# Side-chain replacements in a minibinder against an HTH LytTR-type domain

A phenylalanine on a strand of the target offers a partner both an aromatic ring to pack against and a backbone open to hydrogen bonding. The target is an HTH LytTR-type domain-containing protein from Bacillota, and the partner is a 65-residue minibinder.

Target sequence: MKFKLIIDKTQEETVVATVHGRSRLTDELELLVQQHDGSDRVAAHTEDGMRMLPFSDIECVTVLDGKTYAITRSGDRCRLKLRLYELEAMLPASFIRINKSALANEAHLERFTASFNGAVDAVFRSGYREYVSRRCFAEIKRRYDNL

Starting binder: MTIPQAEARLKTVQGEYKQILKEIREALANPGTGPMALNIYLVMRIYFKQEKHSLRFLIREKRAQ

Backbone model:
Amino acid sequence: MKFKLIIDKTQEETVVATVHGRSRLTDELELLVQQHDGSDRVAAHTEDGMRMLPFSDIECVTVLDGKTYAITRSGDRCRLKLRLYELEAMLPASFIRINKSALANEAHLERFTASFNGAVDAVFRSGYREYVSRRCFAEIKRRYDNL
Amino acid sequence: MTIPQAEARLKTVQGEYKQILKEIREALANPGTGPMALNIYLVMRIYFKQEKHSLRFLIREKRAQ
């Protein structure tokens, strides 16, 4: 792979990678561009193609079968081609961990609820529900103790 | 889970339950407490109360054998 830098103040700033396929390198390049923009959005993949999803539209980030998804404020599920720990590093402080596989956007939390058997769910404004692990109770409680 | 393990866990859970009851009382006395803060405290109370009862039941069943 060759690197080429073109400095042209008359053009929109872009990064173009010509590659034979998706790889760790292309994933890292995508992340660097997002971080550089001071980005408030992430690339999301649907059956209609890729779009930039604002963080403010994300209710929950969850991992299912080793794949990372965003649940949007409409309740739709979109694929994120980033690992959960990468998203933790870039998402705003309103995102809190609620289990080993999920980050909840506090801005979209409606309530926590307990089932008869003691299982705890986070309930989002779209009606989406995500399990809350006991291990996360202390961190969640600490977040609200300063209010 | 052995009886000694269940008893140790029960003691921890009893302490957590007492602590959350104290925090609920403090939150109710504090007009600055937000509704989400109270909501998580009440849900934690339910969770630890249920775990406490489940552990007591388990210990009773194992001792009856």

All structures and binding effects here are computed predictions, not experimental measurements.

That phenylalanine is F112. Every target residue discussed is numbered 109 or higher, and lower numbers belong to the binder. The binder's second helix lies across the target's strand residues around F112 and a helix bearing R134, F137, K141 and Y144. Each mutant makes one replacement in the template, meaning the best design so far, and is compared with it.

## N39Q

N39Q is predicted to be strongly unfavorable for binding the target. In the template, N39 on the second helix rests against F112 and hydrogen-bonds to its backbone. The mutant has no reliable bound structure. Glutamine keeps the amide but adds a methylene, which may carry it past its backbone partner. N39 stays.

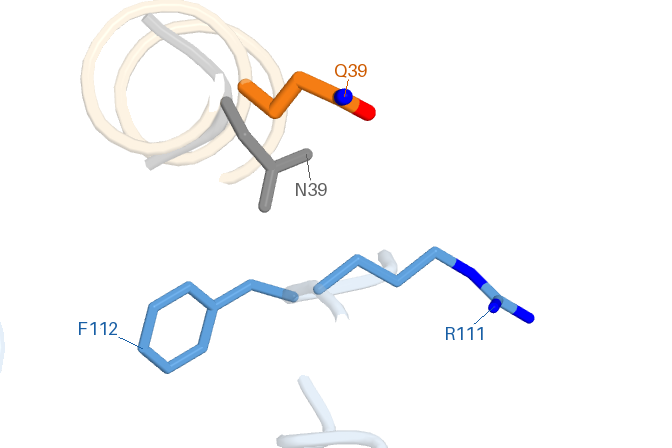
N39Q overlaid on the template's pose, with the old side chain gray, the new one orange, and target residues R111 and F112 blue. Each close-up shows one of several predicted models, with close polar atoms joined by dashes; the discussion ignores those that don't recur across predictions.

## N39V

In this model, N39V appears to leave the binder much worse at binding the target. The complex cannot be placed with confidence. Valine's side chain cannot hydrogen-bond to the F112 backbone as asparagine's does, and its β-branching suits a helix poorly. The template is unchanged.

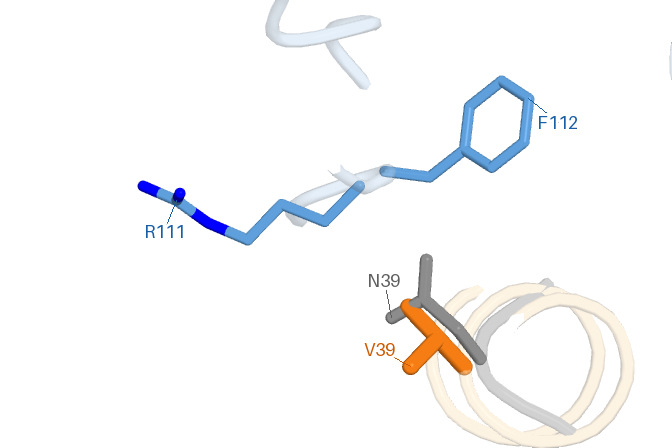
N39V overlaid on the template's pose, beside target R111 and F112.

## A37V

Following A37V, the modelled complex shows severely impaired binding. A37, on the second helix, sits against target Y144, and with valine there the docking becomes uncertain. Alanine often fits where helices approach closely, so the extra methyl groups may hold the two surfaces apart. Alanine is retained.

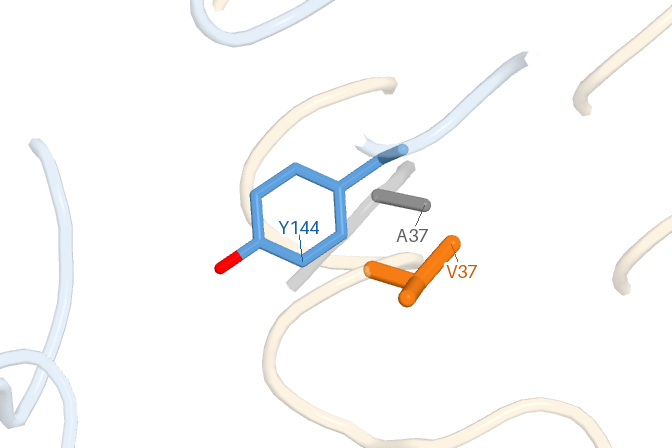
A37V beside target Y144.

## I40P

It seems from the prediction that I40P, placed in the template, is highly unfavorable to binding. I40 meets target F112 and I140 at the center of the interface, whereas the mutant finds no convincing position. Proline offers less hydrophobic surface and lacks the backbone NH a helix relies on, so it probably disturbs both packing and fold. I40 remains.

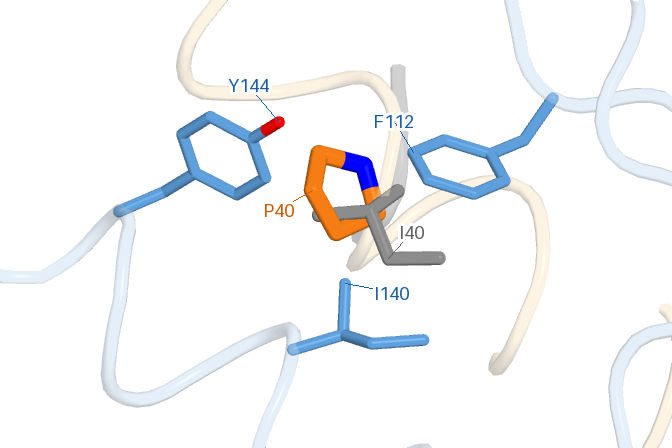
I40P overlaid on the template's pose, with target F112, I140 and Y144.

## N39L

N39L likely makes a far looser binder than the template, according to the model. Leucine resembles asparagine in shape but has no amide to offer the F112 backbone, and no dependable complex emerges. Shape alone appears insufficient here, and the replacement is dropped.

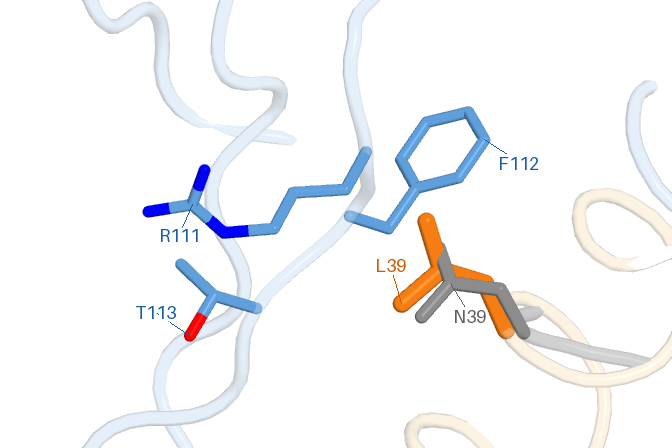
N39L overlaid on the template's pose, near target R111, F112 and T113.

## V43H

V43H is evaluated for its effect on binding, and the computed call is strongly unfavorable. V43, on the second helix, nestles among target strand residues F112, T113 and V120. Histidine is larger and more polar, which may explain why the mutant cannot be confidently seated. Valine stays.

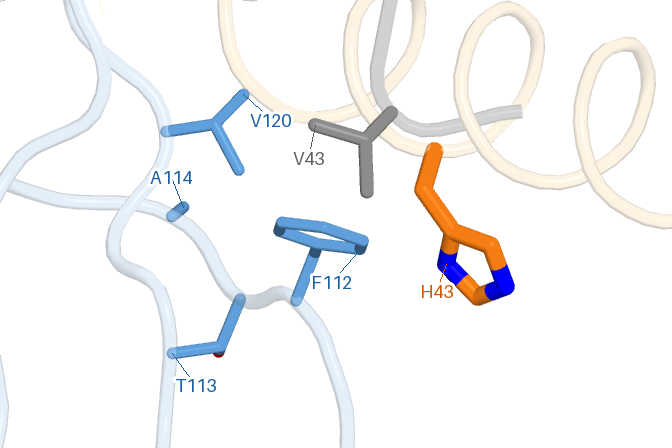
V43H among target F112, T113, A114 and V120.

## M36W

For M36W against this target, the prediction is very unfavorable. M36, early in the second helix, fits among L109, R111, F112 and Y144, while the mutant's placement is unresolved. A flexible methionine can bend to follow such a surface, and a broad, rigid indole probably cannot. The template keeps M36.

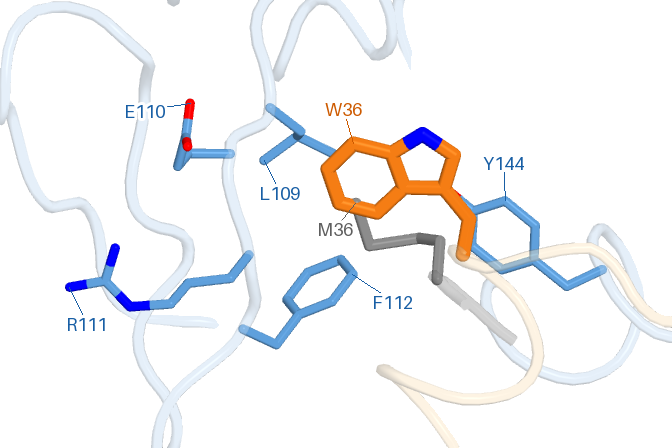
M36W with target L109, E110, R111, F112 and Y144.

## M44Y

In this model, M44Y appears to leave the binder better at binding the target. M44, on the second helix, lies against target F137 and K141. Tyrosine preserves that packing and adds a hydrogen bond to the backbone of A138, so a ring with a polar tip seems well matched to this spot.

Neighboring contacts shift too. Binder I40 trades I140 for F137, K141 and Y144, while binder Y47 loses V120 and F137, so the new bond may be only part of the explanation. This mutant becomes the template.

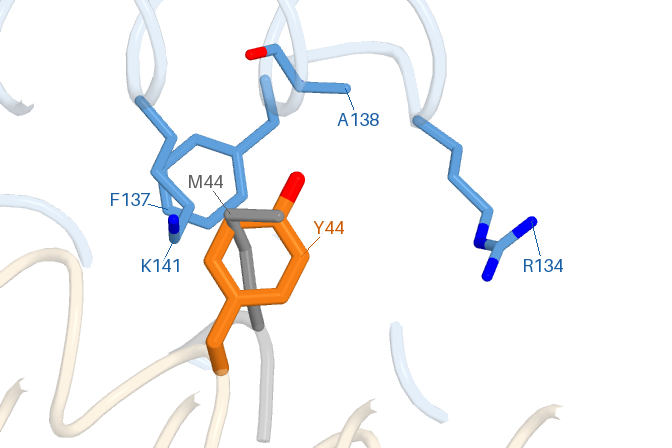
M44Y with target R134, F137, A138 and K141.

## G34L

Following G34L, the complex shows improved predicted binding. G34, in the loop before the second helix, makes no lasting contact with the target. Leucine reaches Y144 and L147, plausibly extending the hydrophobic interface at its edge. The template now carries G34L/M44Y.

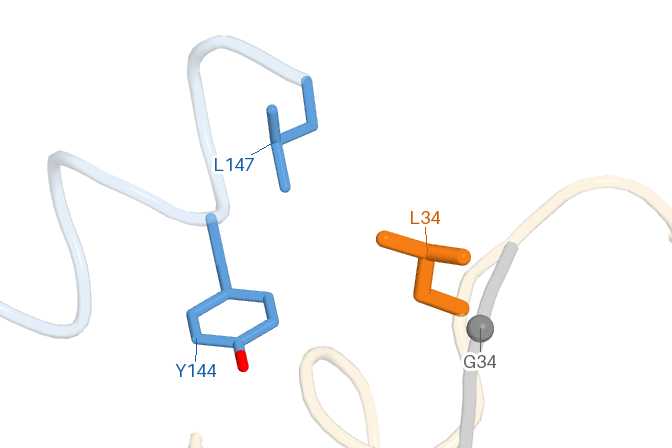
G34L beside target Y144 and L147.

## Y44F

It seems that Y44F, placed in the template, is unfavorable to modelled binding. Phenylalanine still contacts F137 and K141 and also leans on A138, but without the hydroxyl it loses the hydrogen bond to the A138 backbone. A new salt bridge between binder E51 and target R134 does not make up the difference. The comparison suggests that the hydroxyl itself contributes, and Y44 is kept.

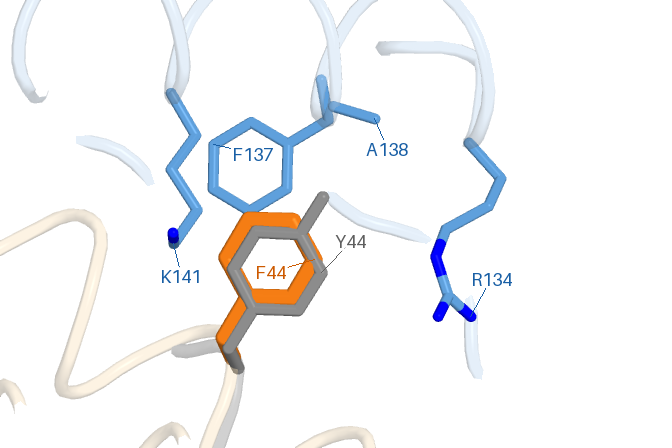
Y44F with target R134, F137, A138 and K141.

## I40S

I40S is expected to make a much looser binder than the template. I40 now touches F112, F137, K141 and Y144, linking the target's strand and helix. Small, polar serine probably leaves this hydrophobic space unfilled, and the mutant yields no trustworthy complex. Isoleucine stays.

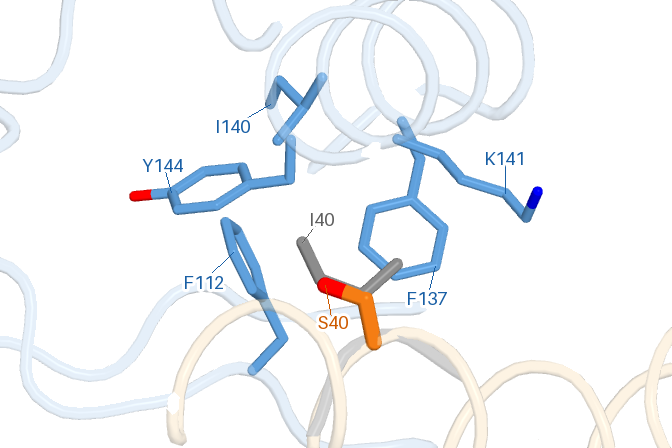
I40S overlaid on the template's pose, among target F112, F137, I140, K141 and Y144.

## Y47D

When Y47D is evaluated for binding, the computed call is strongly unfavorable. In the current template, Y47 on the second helix rests on target R134. Aspartate forms a salt bridge with that arginine and touches G118, and binder E51 also pairs with R134.

Elsewhere, binder R9 comes close to the like-charged R134 and N39 loses contact with R111, although E23 moves away from the like-charged D145. Exposed salt bridges often repay little of the cost of shedding water, and here they may not compensate for the lost nonpolar surface. The mutant is set aside.

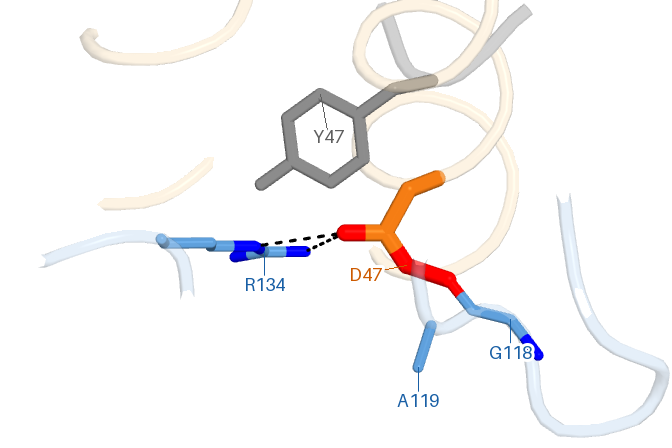
Y47D near target G118, A119 and R134.

## V43D

V43D is predicted to be highly unfavorable for binding the target. The template's valine is enclosed by F112, T113, V120 and now F137, while the mutant has no well-defined bound arrangement. Burying a carboxylate among these uncharged, mostly nonpolar residues is the likely penalty. V43 remains.

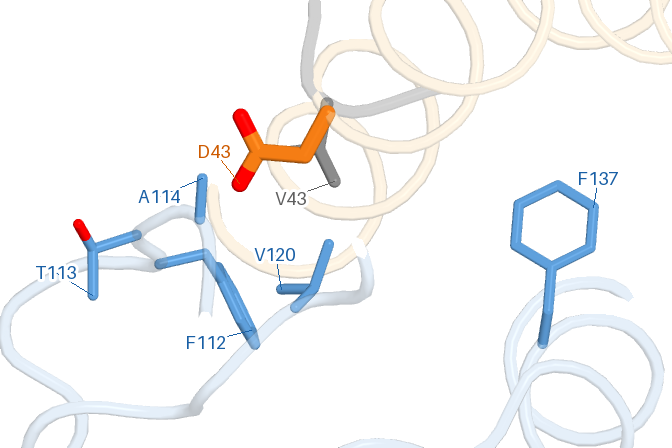
V43D among target F112, T113, A114, V120 and F137.

## Y44D

In this model, Y44D appears to leave the binder worse at binding the target. Aspartate keeps contact with F137 and forms salt bridges with R134 and K141, but gives up tyrosine's packing against K141 and its bond to the A138 backbone. Matching the nearby positive charges seems to be worth less than the ring and hydroxyl together. The template retains Y44.

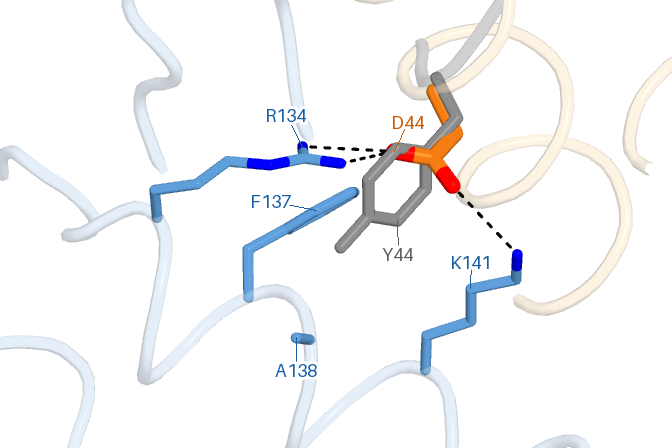
Y44D with target R134, F137, A138 and K141.

## I40Y

Following I40Y, the modelled complex shows impaired binding. Tyrosine keeps isoleucine's partners, adds I140, and hydrogen-bonds to the backbones of F137 and K141.

Its neighbors on the binder change as well. L34 loses Y144, Y41 stops packing against K141 while gaining a bond to the Y144 backbone, and Y44 exchanges its A138 hydrogen bond for simple contact. R9 also approaches target R134. The larger ring may win its own contacts at the expense of the surrounding fit, and I40 is kept.

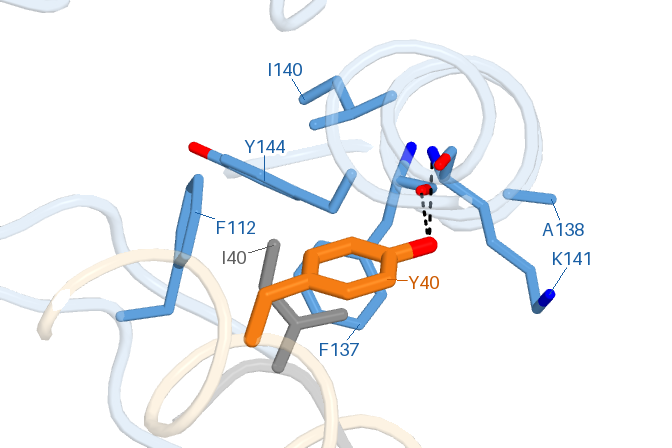
I40Y among target F112, F137, A138, I140, K141 and Y144.

## V43P

It seems from the model that V43P, placed in the template, is very unfavorable to binding. Valine's fit against F112, T113, V120 and F137 gives way to an uncertain docking. Proline is similar in size, so a kink in the binding helix is a likelier cause than crowding. The template is unchanged.

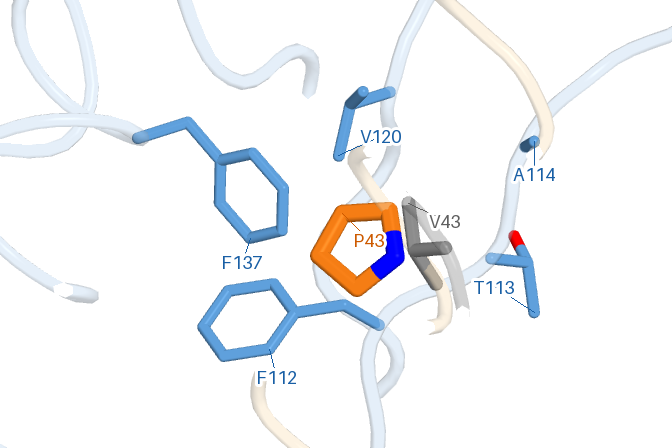
V43P overlaid on the template's pose, with target F112, T113, A114, V120 and F137.

## Y47L

Y47L likely makes a tighter binder than the template, by the model's prediction. Where tyrosine touches only R134, leucine also reaches G118, V120 and F137. Its compact, branched side chain appears to settle into a hydrophobic patch that the longer ring no longer engages in this template. The replacement is carried forward, giving G34L/M44Y/Y47L.

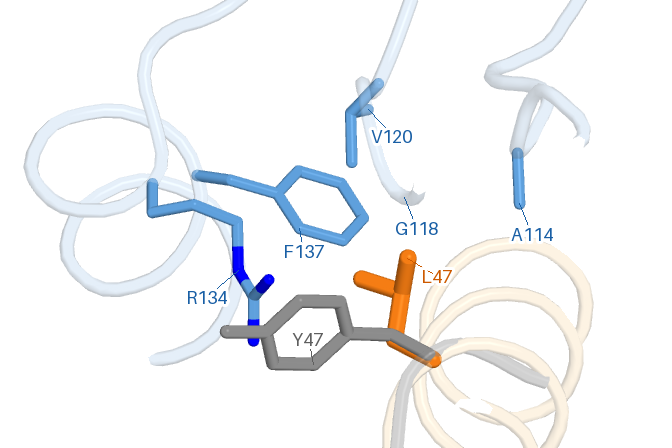
Y47L with target A114, G118, V120, R134 and F137.

## I20W

I20W is evaluated for its effect on binding, and the predicted call is unfavorable. I20, on the first helix, only grazes target K141, and tryptophan makes no consistent target contact. Binder Q50 gains a hydrogen bond to the G118 backbone. These contacts do not explain the decline. I20 stays.

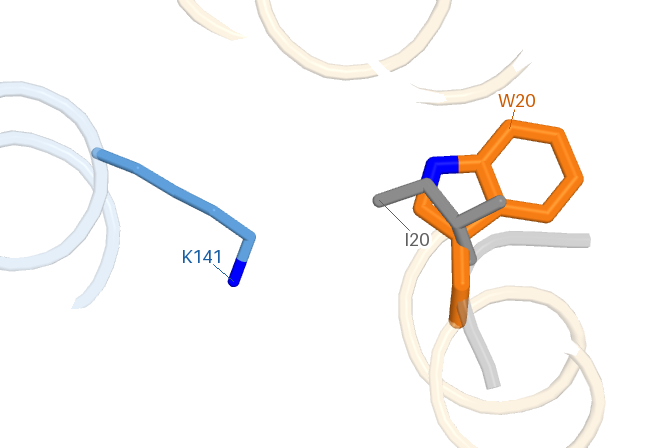
I20W with target K141.

## N39I

For N39I against this target, the prediction is strongly unfavorable. The template's N39 lies against R111 and bonds to the F112 backbone, whereas the mutant cannot be reliably positioned. Like valine and leucine, isoleucine lacks a side-chain hydrogen-bonding group, again pointing to the amide's importance. N39 is retained.

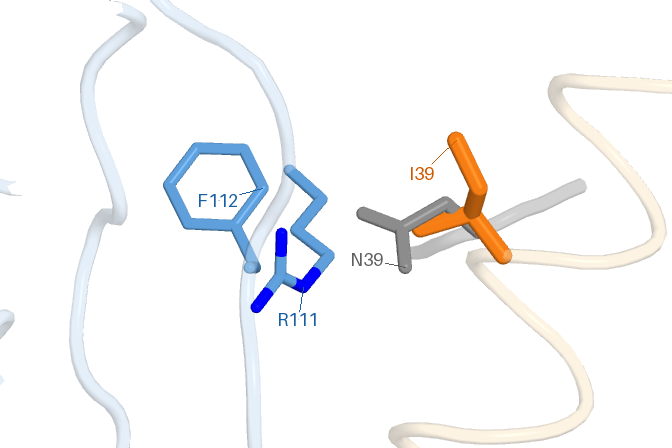
N39I overlaid on the template's pose, beside target R111 and F112.

## G34L/M44Y/Y47L

The best design of the series is G34L/M44Y/Y47L. It is predicted to bind far better than the starting binder, and its interface is modelled with confidence.

Final binder: MTIPQAEARLKTVQGEYKQILKEIREALANPGTLPMALNIYLVYRILFKQEKHSLRFLIREKRAQ

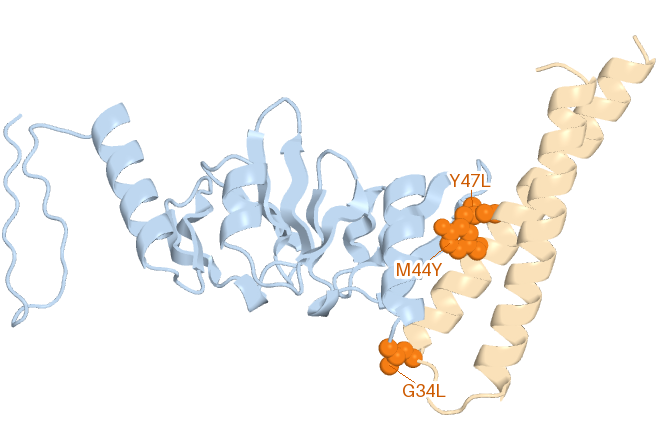
The whole final complex, with the target pale blue, the binder pale orange, and the G34L/M44Y/Y47L side chains as orange spheres.

## What this target wants from a binder

The predictions favor a helix that lays closely fitted hydrophobic side chains against target F112, V120, F137 and Y144. That means flexible methionine at binder position 36, small alanine at 37, isoleucine at 40 and valine at 43. Leucine suits both ends of this surface, at 34 beside Y144 and at 47 against G118, V120, R134 and F137.

The favored polar groups reach the target's backbone. Asparagine at 39 bonds to F112 and ranks far above every alternative tried, including glutamine. Tyrosine at 44 combines packing with a bond to A138. In the final model, binder Y41 also bonds to D145, Q50 bonds to the S115 backbone, E23 pairs with K141 and I46 touches A114, though no mutant tests these positions.

The predictions argue against proline within the binding helix, extra bulk at 36, 37, 40 or 43, polar replacements at 40 or 43, and tryptophan at 20. They also disfavor aspartate at 44 or 47 despite the salt bridges it forms: even beside target R134 and K141, they prefer side chains that pack well.